Changing a nanobody against a Micromonosporaceae peptidase domain

The target, a peptidase S24/S26A/S26B/S26C domain-containing protein from Micromonosporaceae: MTIPADQDPDDELALPEALVGHGTLFALTVRGDSMIGAAIRDGDIVVVRRQQTADSGDIVAALVDGETTVAGYRVRDGRAELVPRNPAYDAIPGEGAEILGKVVSVVRRI

The starting nanobody: QVQLQESGGGLVQAGGSLRLSCAASGSLSSNYSMGWYRQAPGKQREFVAISSPRIRIYAGSVKGRFTISRDNAKNTVYLQMNSLEPEDTAVYYCNVVQSGDDYWGQGTQVTVSA

Backbone model:
């Protein structure tokens, strides 16, 4: 087994099929502190299963005003909202957001 | 617009090794995930591995036998497949995800004979 000389290995993770399902995965670096109440901090990596819908209680990656945001997903009175896990931030109406996928893992190097 | 080109598939005996390559070109962002999925005849496509700028992720069934690596200067991902088994026989597809969009290659056949 050979690791390319011009790249350092990053962290490694194995995921069971049940988490992946039949969708594709991507990873994002978290920026900012809007999710500290869910123990997701600036610089963490979130692994996202690509999907266009979510269930209430999921943590999602979503496109809001052209920017990717990580937030809780909540349905109240038939309306979807993106809910930061930090009291300093307001909920975002789901109508203006495109769900990119569900966060299935959070990875932090300490 | 992202274009993907796989190479490196072929026929190999059980216990052997192959190295797949996938080069990406076109409008790539600085933060994308590249990886491999496979589909055997009569089965659904399944995840094999991805590499993003900071992390490598494997299906449990291939961890320890397969290694993904990435050459960022060439926008190319590699899959080193060791200790191959007949159950690894499939078409292997390269995939890029950026900004929530999928891009797929045409696939490369890997056949592992007993």
């Amino acid at each position: 087994m050979t690791i390319p000389a011009d790249q350092d290995p990053d962290d490694e993770l194995a995921l069971p099929e049940a988490l992946v399902g039949h969708g594709t995965l991507f990873a994002l670096t978290v920026r900012g502190d809007s999710m500290i109440g869910a123990a997701i901090r600036d610089g963490d990596i979130v692994v996202v299963r690509r999907q266009q819908t979510a269930d209430s209680g999921d943590i999602v990656a979503a496109l809001v005003d052209g920017e990717t945001t990580v937030a809780g997903y909540r349905v109240r009175d038939g309306r979807a909202e993106l809910v930061p896990r930090n009291p300093a931030y307001d909920a975002i109406p789901g109508e203006g957001a495109e769900i990119l996928g569900k966060v299935v893992s959070v990875v932090r190097r300490i | 617009q992202v274009q993907l080109q796989e190479s490196g598939g072929g026929l190999v005996q059980a216990g052997g090794s192959l190295r797949l390559s996938c080069a990406a070109s076109g409008s790539l962002s600085s933060n994308y995930s590249m990886g491999w999925y496979r589909q055997a005849p009569g089965k659904q496509r399944e995840f094999v591995a991805i590499s993003s700028p900071r992390i490598r992720i494997y299906a449990g069934s291939v961890k320890g036998r397969f290694t993904i690596s990435r050459d960022n200067a060439k926008n190319t991902v590699y899959l080193q497949m060791n200790s191959l088994e007949p159950e690894d026989t499939a078409v292997y597809y390269c995939n890029v995800v950026q900004s929530g969009d999928d891009y797929w290659g045409q696939g490369t056949q890997v056949t592992v004979s007993a």

The site includes the target's strand residues Asp11 to Leu15 and Leu25 to Ala27, with Ile45, Arg50, Val107 and the loop around Thr24 nearby. The nanobody meets it with its three variable loops (CDR1, CDR2 and CDR3) and part of its framework. Numbering is sequential along each chain.

All structures and outcomes here are a model's predictions, unverified by experiment. Each candidate changes the nanobody and is compared with the baseline, the best design so far.

What happens when Gly100 in CDR3 is changed to Trp?

Prediction: The candidate is less likely to bind, by the model, and is set aside. Trp keeps glycine's backbone hydrogen bond to target Arg50 and adds packing on target Phe26, Leu28, Thr68 and Leu100. The extra contact does not explain the loss; the loop may need glycine's flexibility.

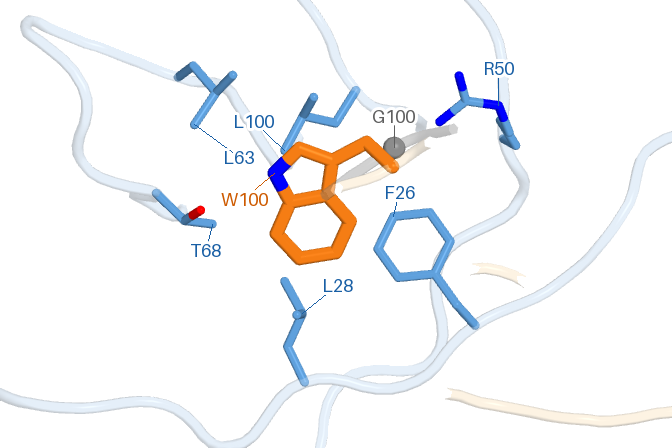
Gly100 to Trp near target Phe26, Arg50 and Leu100, with the old side chain gray, the new one orange and target residues blue. Only one of the repeated predictions is pictured each time, with dashes for its possible hydrogen bonds; the text goes by what most predictions agree on, which may be fewer bonds.

How do Ser52 to Ala and Arg54 to Lys, both in CDR2, fare together?

Prediction: The calculation favors the pair, which becomes the baseline. Ala52, like serine, only grazes the target. Arg54 lay against target Ile45 and hydrogen-bonded to the Gly43 backbone, whereas Lys54 makes a backbone-to-backbone hydrogen bond with target Asp11. This may extend CDR2's pairing with the target strand, though neither change is tested alone.

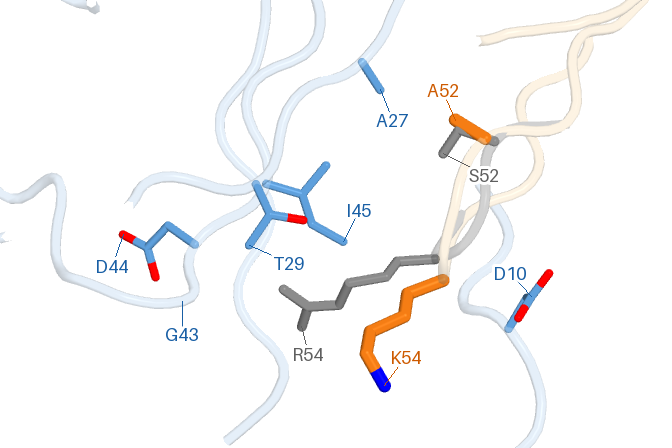
Ser52 to Ala and Arg54 to Lys near target Asp10, Ala27, Gly43 and Ile45.

What follows from Ser33 to Tyr in CDR1 with Tyr58 to Ser in CDR2?

Prediction: Binding is far less likely, by the model, which finds no reliable placement for the candidate. Ser33 sat against target Phe26 and hydrogen-bonded to the Ala27 backbone, where a ring may not fit. Tyr58 rested on target Glu12, a contact serine could hardly replace. Either change could be responsible.

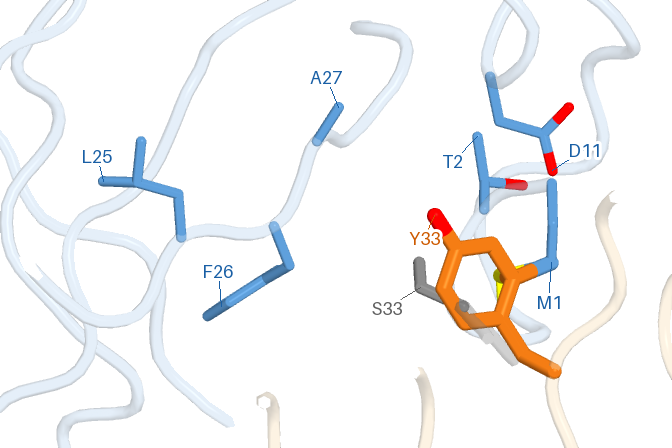
Ser33 to Tyr near target Leu25, Phe26 and Ala27.

What about Asn31 to Tyr in CDR1 with Ile57 to Leu in CDR2?

Prediction: The calculation sees little difference, so the baseline stays. Position 31 has no lasting target contact either way, and Leu57 covers target Leu13, Leu15 and Val47 as isoleucine did. The nanobody's Tyr32 gains contacts with target Phe26, Leu28 and Thr68, while its Ser33 loses the bond to Ala27, perhaps an even trade.

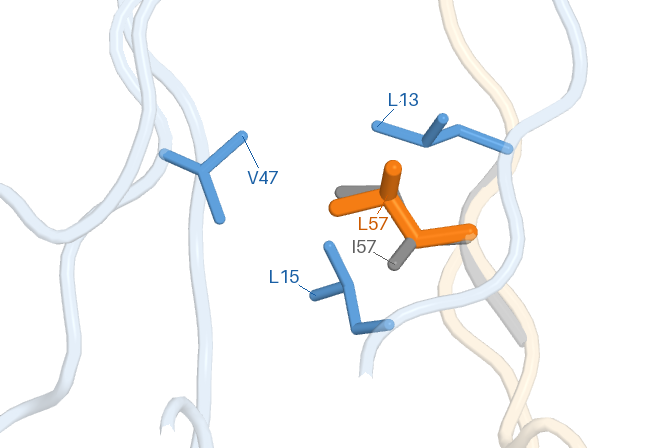
Ile57 to Leu near target Leu13, Leu15 and Val47.

How does the model judge Ser33 to Thr in CDR1 with Asp101 to Asn in CDR3?

Prediction: This candidate is more likely to bind, by the model, and both changes are carried forward. Thr33 retains the contact with target Phe26 and the hydrogen bond to the Ala27 backbone, adding a methyl group that may improve the fit. Asn101 removes a negative charge but, like aspartate, only brushes target Arg50. The nanobody's Ile55 also reaches target Leu13. The credit cannot be divided.

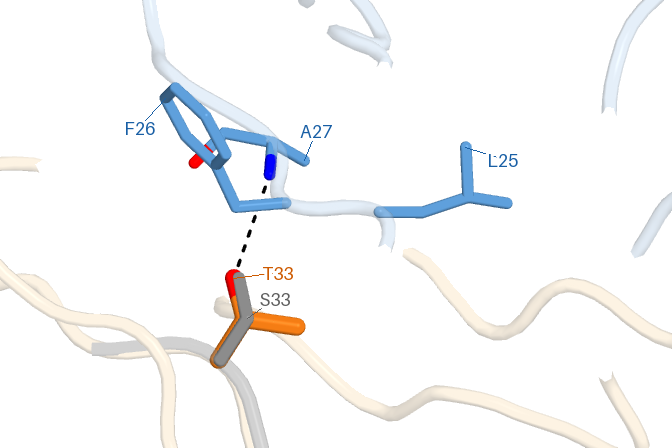
Ser33 to Thr near target Leu25, Phe26 and Ala27.

What does Ala52 to Leu do in CDR2?

Prediction: It is disfavored by the calculation, and alanine stays. Leucine turns a glancing contact with target Ala27 into real packing, and the nanobody's Lys54 and Lys63 gain contacts with target Arg109 and Glu12, respectively. However, its Ile55 leaves target Ile45, suggesting that the added bulk shifts the loop off a hydrophobic patch.

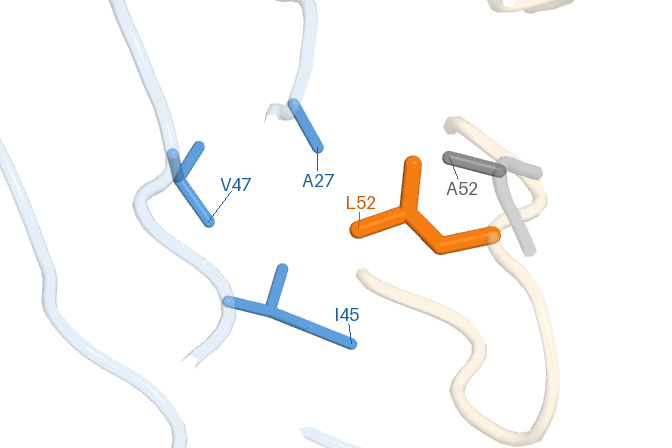
Ala52 to Leu near target Ala27, Ile45 and Val47.

What is the effect of Asn95 to Glu at the base of CDR3?

Prediction: The model makes binding far less likely. Asparagine lightly touched target Thr24, and glutamate lightly touches Thr24 and Leu25. The nanobody's Asp102 loses its hydrogen bond to Thr24, and its Ile55 loses target Leu13. A negative charge probably sits poorly here, with no positive partner among its contacts.

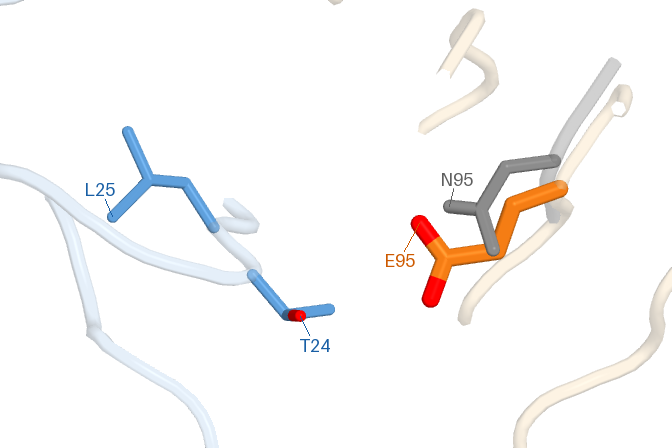
Asn95 to Glu near target Thr24 and Leu25.

How does Ile50 to Val in CDR2 fare with Asn95 to Ser in CDR3?

Prediction: The candidate is about as likely to bind as the baseline, by the model, and is not adopted. Val50 still rests on target Leu25, and Ser95 still skims Thr24. The nanobody's Arg45 and Ala59 gain contacts with target His22 and Glu17, respectively, while Ile55 loses Leu13. Smaller residues of similar character seem tolerated here.

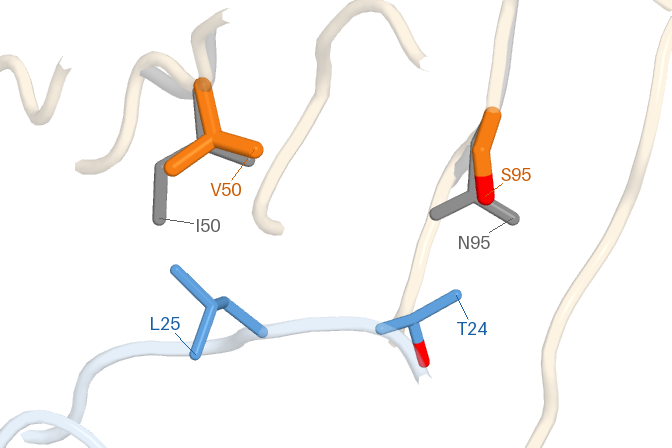
Ile50 to Val and Asn95 to Ser near target Thr24 and Leu25.

What comes of Val97 to Gly in CDR3?

Prediction: The calculation disfavors it. Valine packed against target Phe26 and Arg50, whereas glycine loses Phe26 and hardly reaches Arg50. Removing the side chain probably leaves a gap beside the aromatic ring.

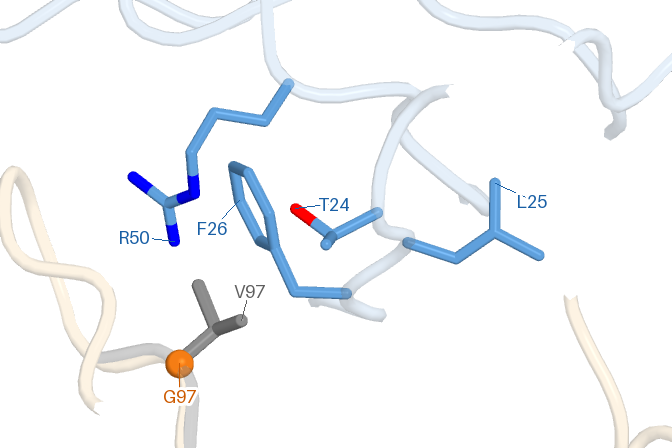
Val97 to Gly near target Phe26 and Arg50.

What if Ile57 to Leu in CDR2 is combined with Gly100 to Glu in CDR3?

Prediction: By the model, this pair is less likely to bind. Leu57 keeps isoleucine's contacts. Glu100 loses the backbone bond to target Arg50, which the nanobody's Ser99 takes up, and only grazes Arg50, Leu63, Glu98 and Leu100 on the target. The nanobody's Asp102 and Ile55 also lose packing. Since Leu57 was tolerated in an earlier pair, glutamate is the likelier cause.

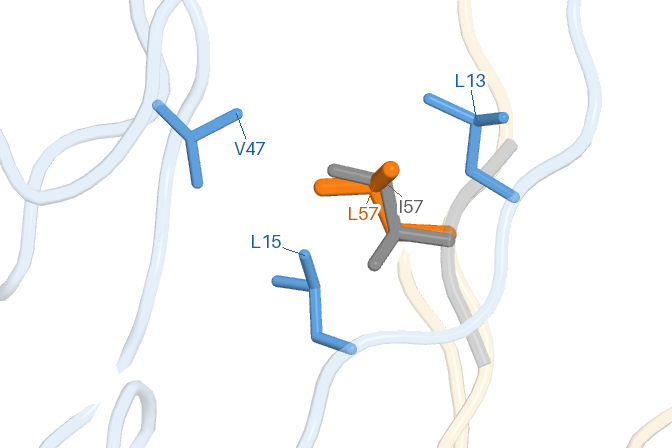
Ile57 to Leu near target Leu13, Leu15 and Val47.

Where do Thr33 to Ile in CDR1 and Ser51 to Gly in CDR2 lead?

Prediction: The pair is strongly disfavored by the calculation, and no dependable complex emerges. Isoleucine lacks the hydroxyl with which threonine can bond to the target's Ala27 backbone. Ser51 had no lasting target contact, but glycine there could loosen CDR2, so the cause remains open.

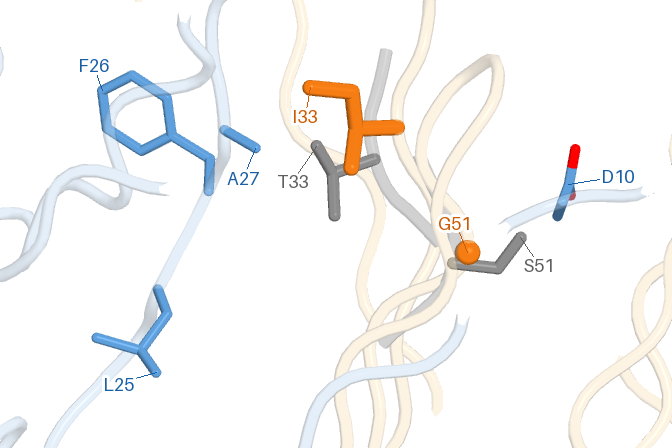
Thr33 to Ile and Ser51 to Gly near target Asp10, Phe26 and Ala27.

What happens with Ile55 to Tyr in CDR2?

Prediction: Binding becomes more likely, by the model, and Tyr55 joins the baseline. Tyrosine keeps isoleucine's packing on target Leu13, Ile45 and Val107, adds Asp11, and hydrogen-bonds to the Arg109 backbone. A ring with a polar tip seems to suit this hydrophobic patch and its polar edge. The nanobody's Pro53 and Lys63 gain contacts with target Ile45 and Glu12, respectively, though Ile57 loses Val47.

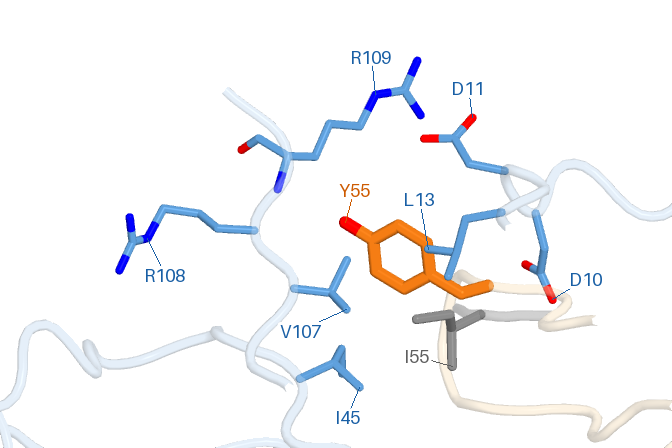
Ile55 to Tyr near target Asp11, Leu13, Ile45, Val107 and Arg109.

How do Ile50 to Val and Arg56 to Gly, both in CDR2, compare with the baseline?

Prediction: They are disfavored by the calculation. Val50 holds on to target Leu25. Gly56 keeps the backbone pairing with target Asp11 and Leu13 but gives up arginine's salt bridges to Asp8 and Glu12 and its hydrogen bond to the Asp10 backbone. The nanobody's Tyr55 also loses Leu13. Val50 was tolerated in an earlier pair, so losing the positive charge beside this acidic stretch probably matters most.

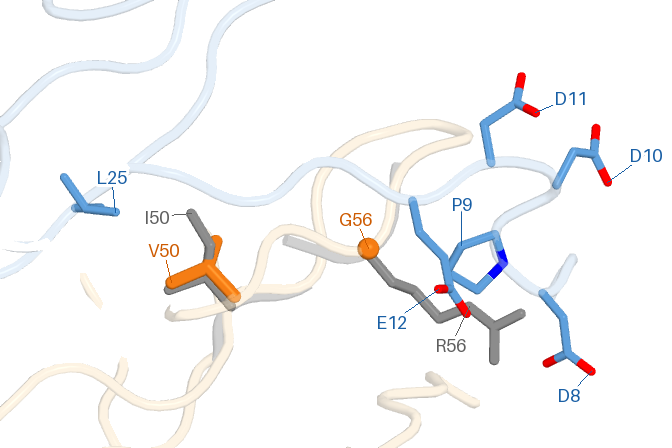
Ile50 to Val and Arg56 to Gly near target Asp8, Asp10, Glu12 and Leu25.

What results from Thr33 to Arg in CDR1 with Asp102 to Glu in CDR3?

Prediction: The candidate is far less likely to bind, by the model, and its position on the target is uncertain. Arginine may be too long for threonine's place beside target Phe26. Asp102 hydrogen-bonded to target Thr24 and formed a salt bridge with Arg50; glutamate keeps the charge, but its extra length could upset that geometry. The effects cannot be separated.

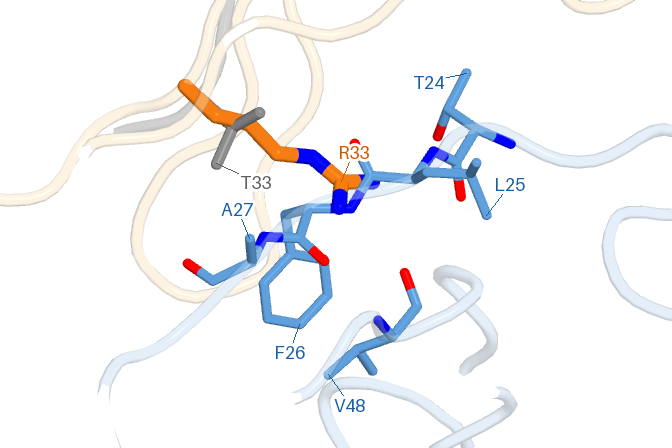
Thr33 to Arg, laid onto the baseline's pose, near target Leu25, Phe26 and Ala27.

And Asn95 to Ile with Asp102 to Tyr, both in CDR3?

Prediction: The calculation strongly disfavors them and gives no trustworthy arrangement. Tyrosine cannot reproduce aspartate's salt bridge to target Arg50, and isoleucine puts a branched nonpolar group where asparagine brushed Thr24. The missing charge is a plausible cause, but it is not isolated.

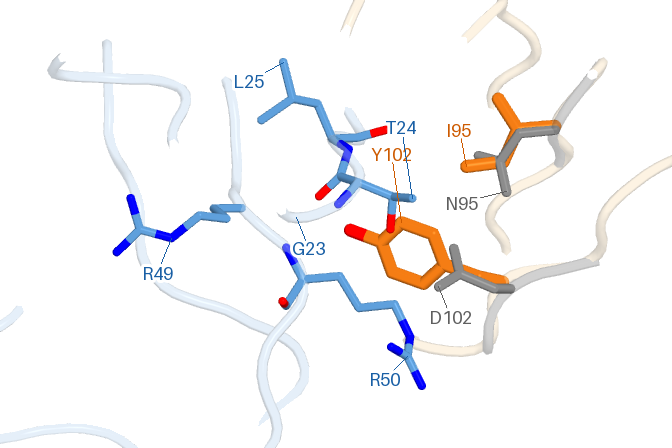
Asn95 to Ile and Asp102 to Tyr, laid onto the baseline's pose, near target Thr24, Leu25 and Arg50.

What do Pro53 to Val in CDR2 and Val97 to Met in CDR3 bring?

Prediction: The modelled chance of binding falls sharply. Val53 still contacts target Ile45, and Met97 keeps Phe26 while reaching Arg50. The nanobody's Gly60 gains a backbone bond to target Leu15, but Tyr55 loses its bond to Arg109. These modest shifts hardly explain so large a drop; proline may have held CDR2 in shape.

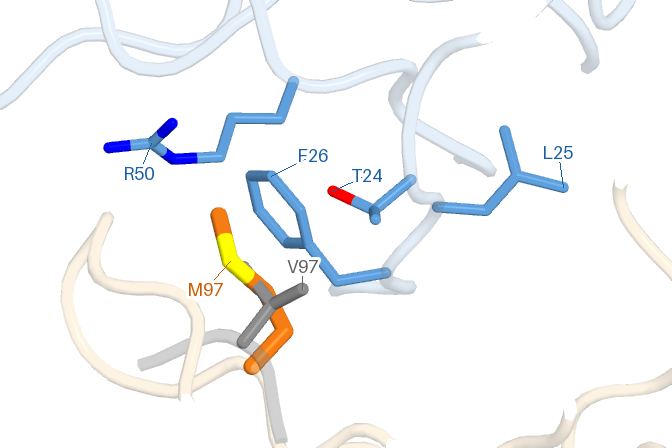
Val97 to Met near target Phe26 and Arg50.

How does Arg56 to Ile in CDR2 fare with Asn101 to Asp in CDR3?

Prediction: This pair is heavily disfavored by the calculation, which cannot place it with confidence. Asp101 restores the starting residue near target Arg50, and earlier designs carrying it still formed a complex. Suspicion therefore falls on Ile56, which offers no charge to target Asp8 and Glu12. Its branched bulk might be an added cost that glycine avoided.

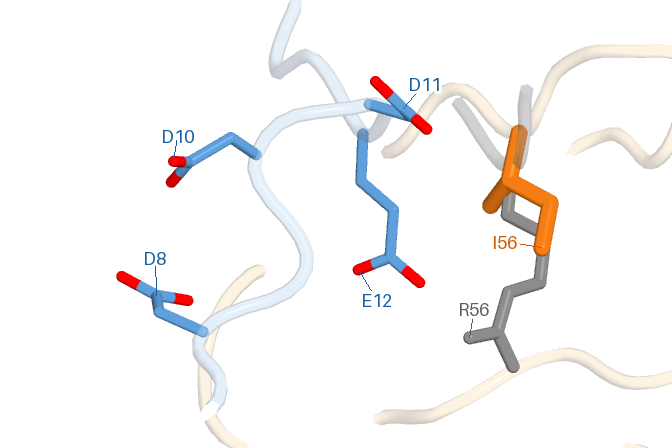
Arg56 to Ile near target Asp8, Asp10, Asp11 and Glu12.

What is the outcome of Ile50 to Leu with Ile57 to Leu, both in CDR2?

Prediction: The candidate is less likely to bind, by the model, and the baseline stands. Leu50 keeps target Leu25 and adds Phe26, Leu57 keeps Leu13 and Leu15, and the nanobody's Phe47 gains Leu15. The contacts do not account for the decline. Possibly isoleucine's branching better supports the strands here.

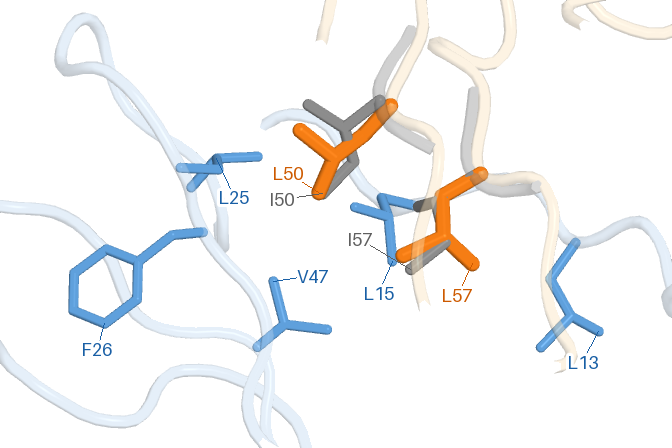
Ile50 to Leu and Ile57 to Leu near target Leu13, Leu15, Leu25 and Phe26.

The best design overall carries Ser33 to Thr, Ser52 to Ala, Arg54 to Lys, Ile55 to Tyr and Asp101 to Asn. The model places it confidently and finds it far more likely to bind than the starting nanobody.

Its sequence: QVQLQESGGGLVQAGGSLRLSCAASGSLSSNYTMGWYRQAPGKQREFVAISAPKYRIYAGSVKGRFTISRDNAKNTVYLQMNSLEPEDTAVYYCNVVQSGNDYWGQGTQVTVSA

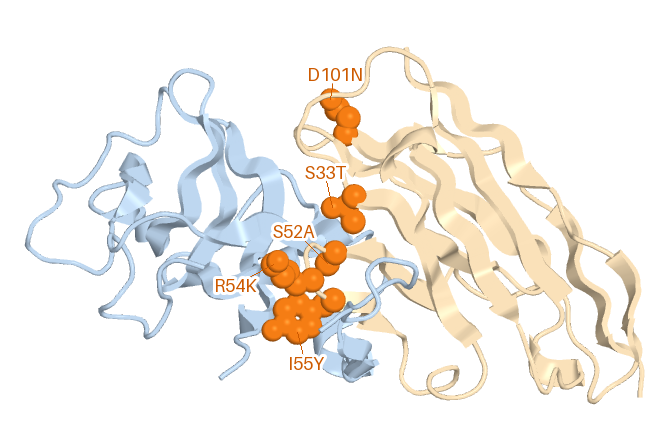
The final complex, with the target pale blue, the nanobody pale orange and side chains that differ from the start as orange spheres.

For this target, the predictions favor a CDR2 whose backbone pairs with target Asp11, Leu13 and Leu15 through Lys54, Arg56 and Tyr58. They favor tyrosine at 55 over the target's Leu13, Ile45 and Val107 patch, the only improvement traced to a single change. They also support a positive residue at 56 facing target Asp8 and Glu12, and aliphatic side chains at 50 and 57 against the target's leucines.

Around target Phe26, the favored designs have a small hydroxyl-bearing residue at 33 and valine at 97, with Asp102 linking target Thr24 and Arg50. Framework residues Tyr37, Gln44, Phe47 and Trp104, never varied, cover the target's Val20 to Leu25 region.

The predictions argue against bulk at 52, a negative charge at 95, removing the side chain at 97 and replacing Gly100. Larger residues at 33 and replacements for Pro53, Tyr58 or Asp102 also look risky, although these appear only in pairs. Added contact alone is a poor guide, since several candidates touch more of the target and are still disfavored.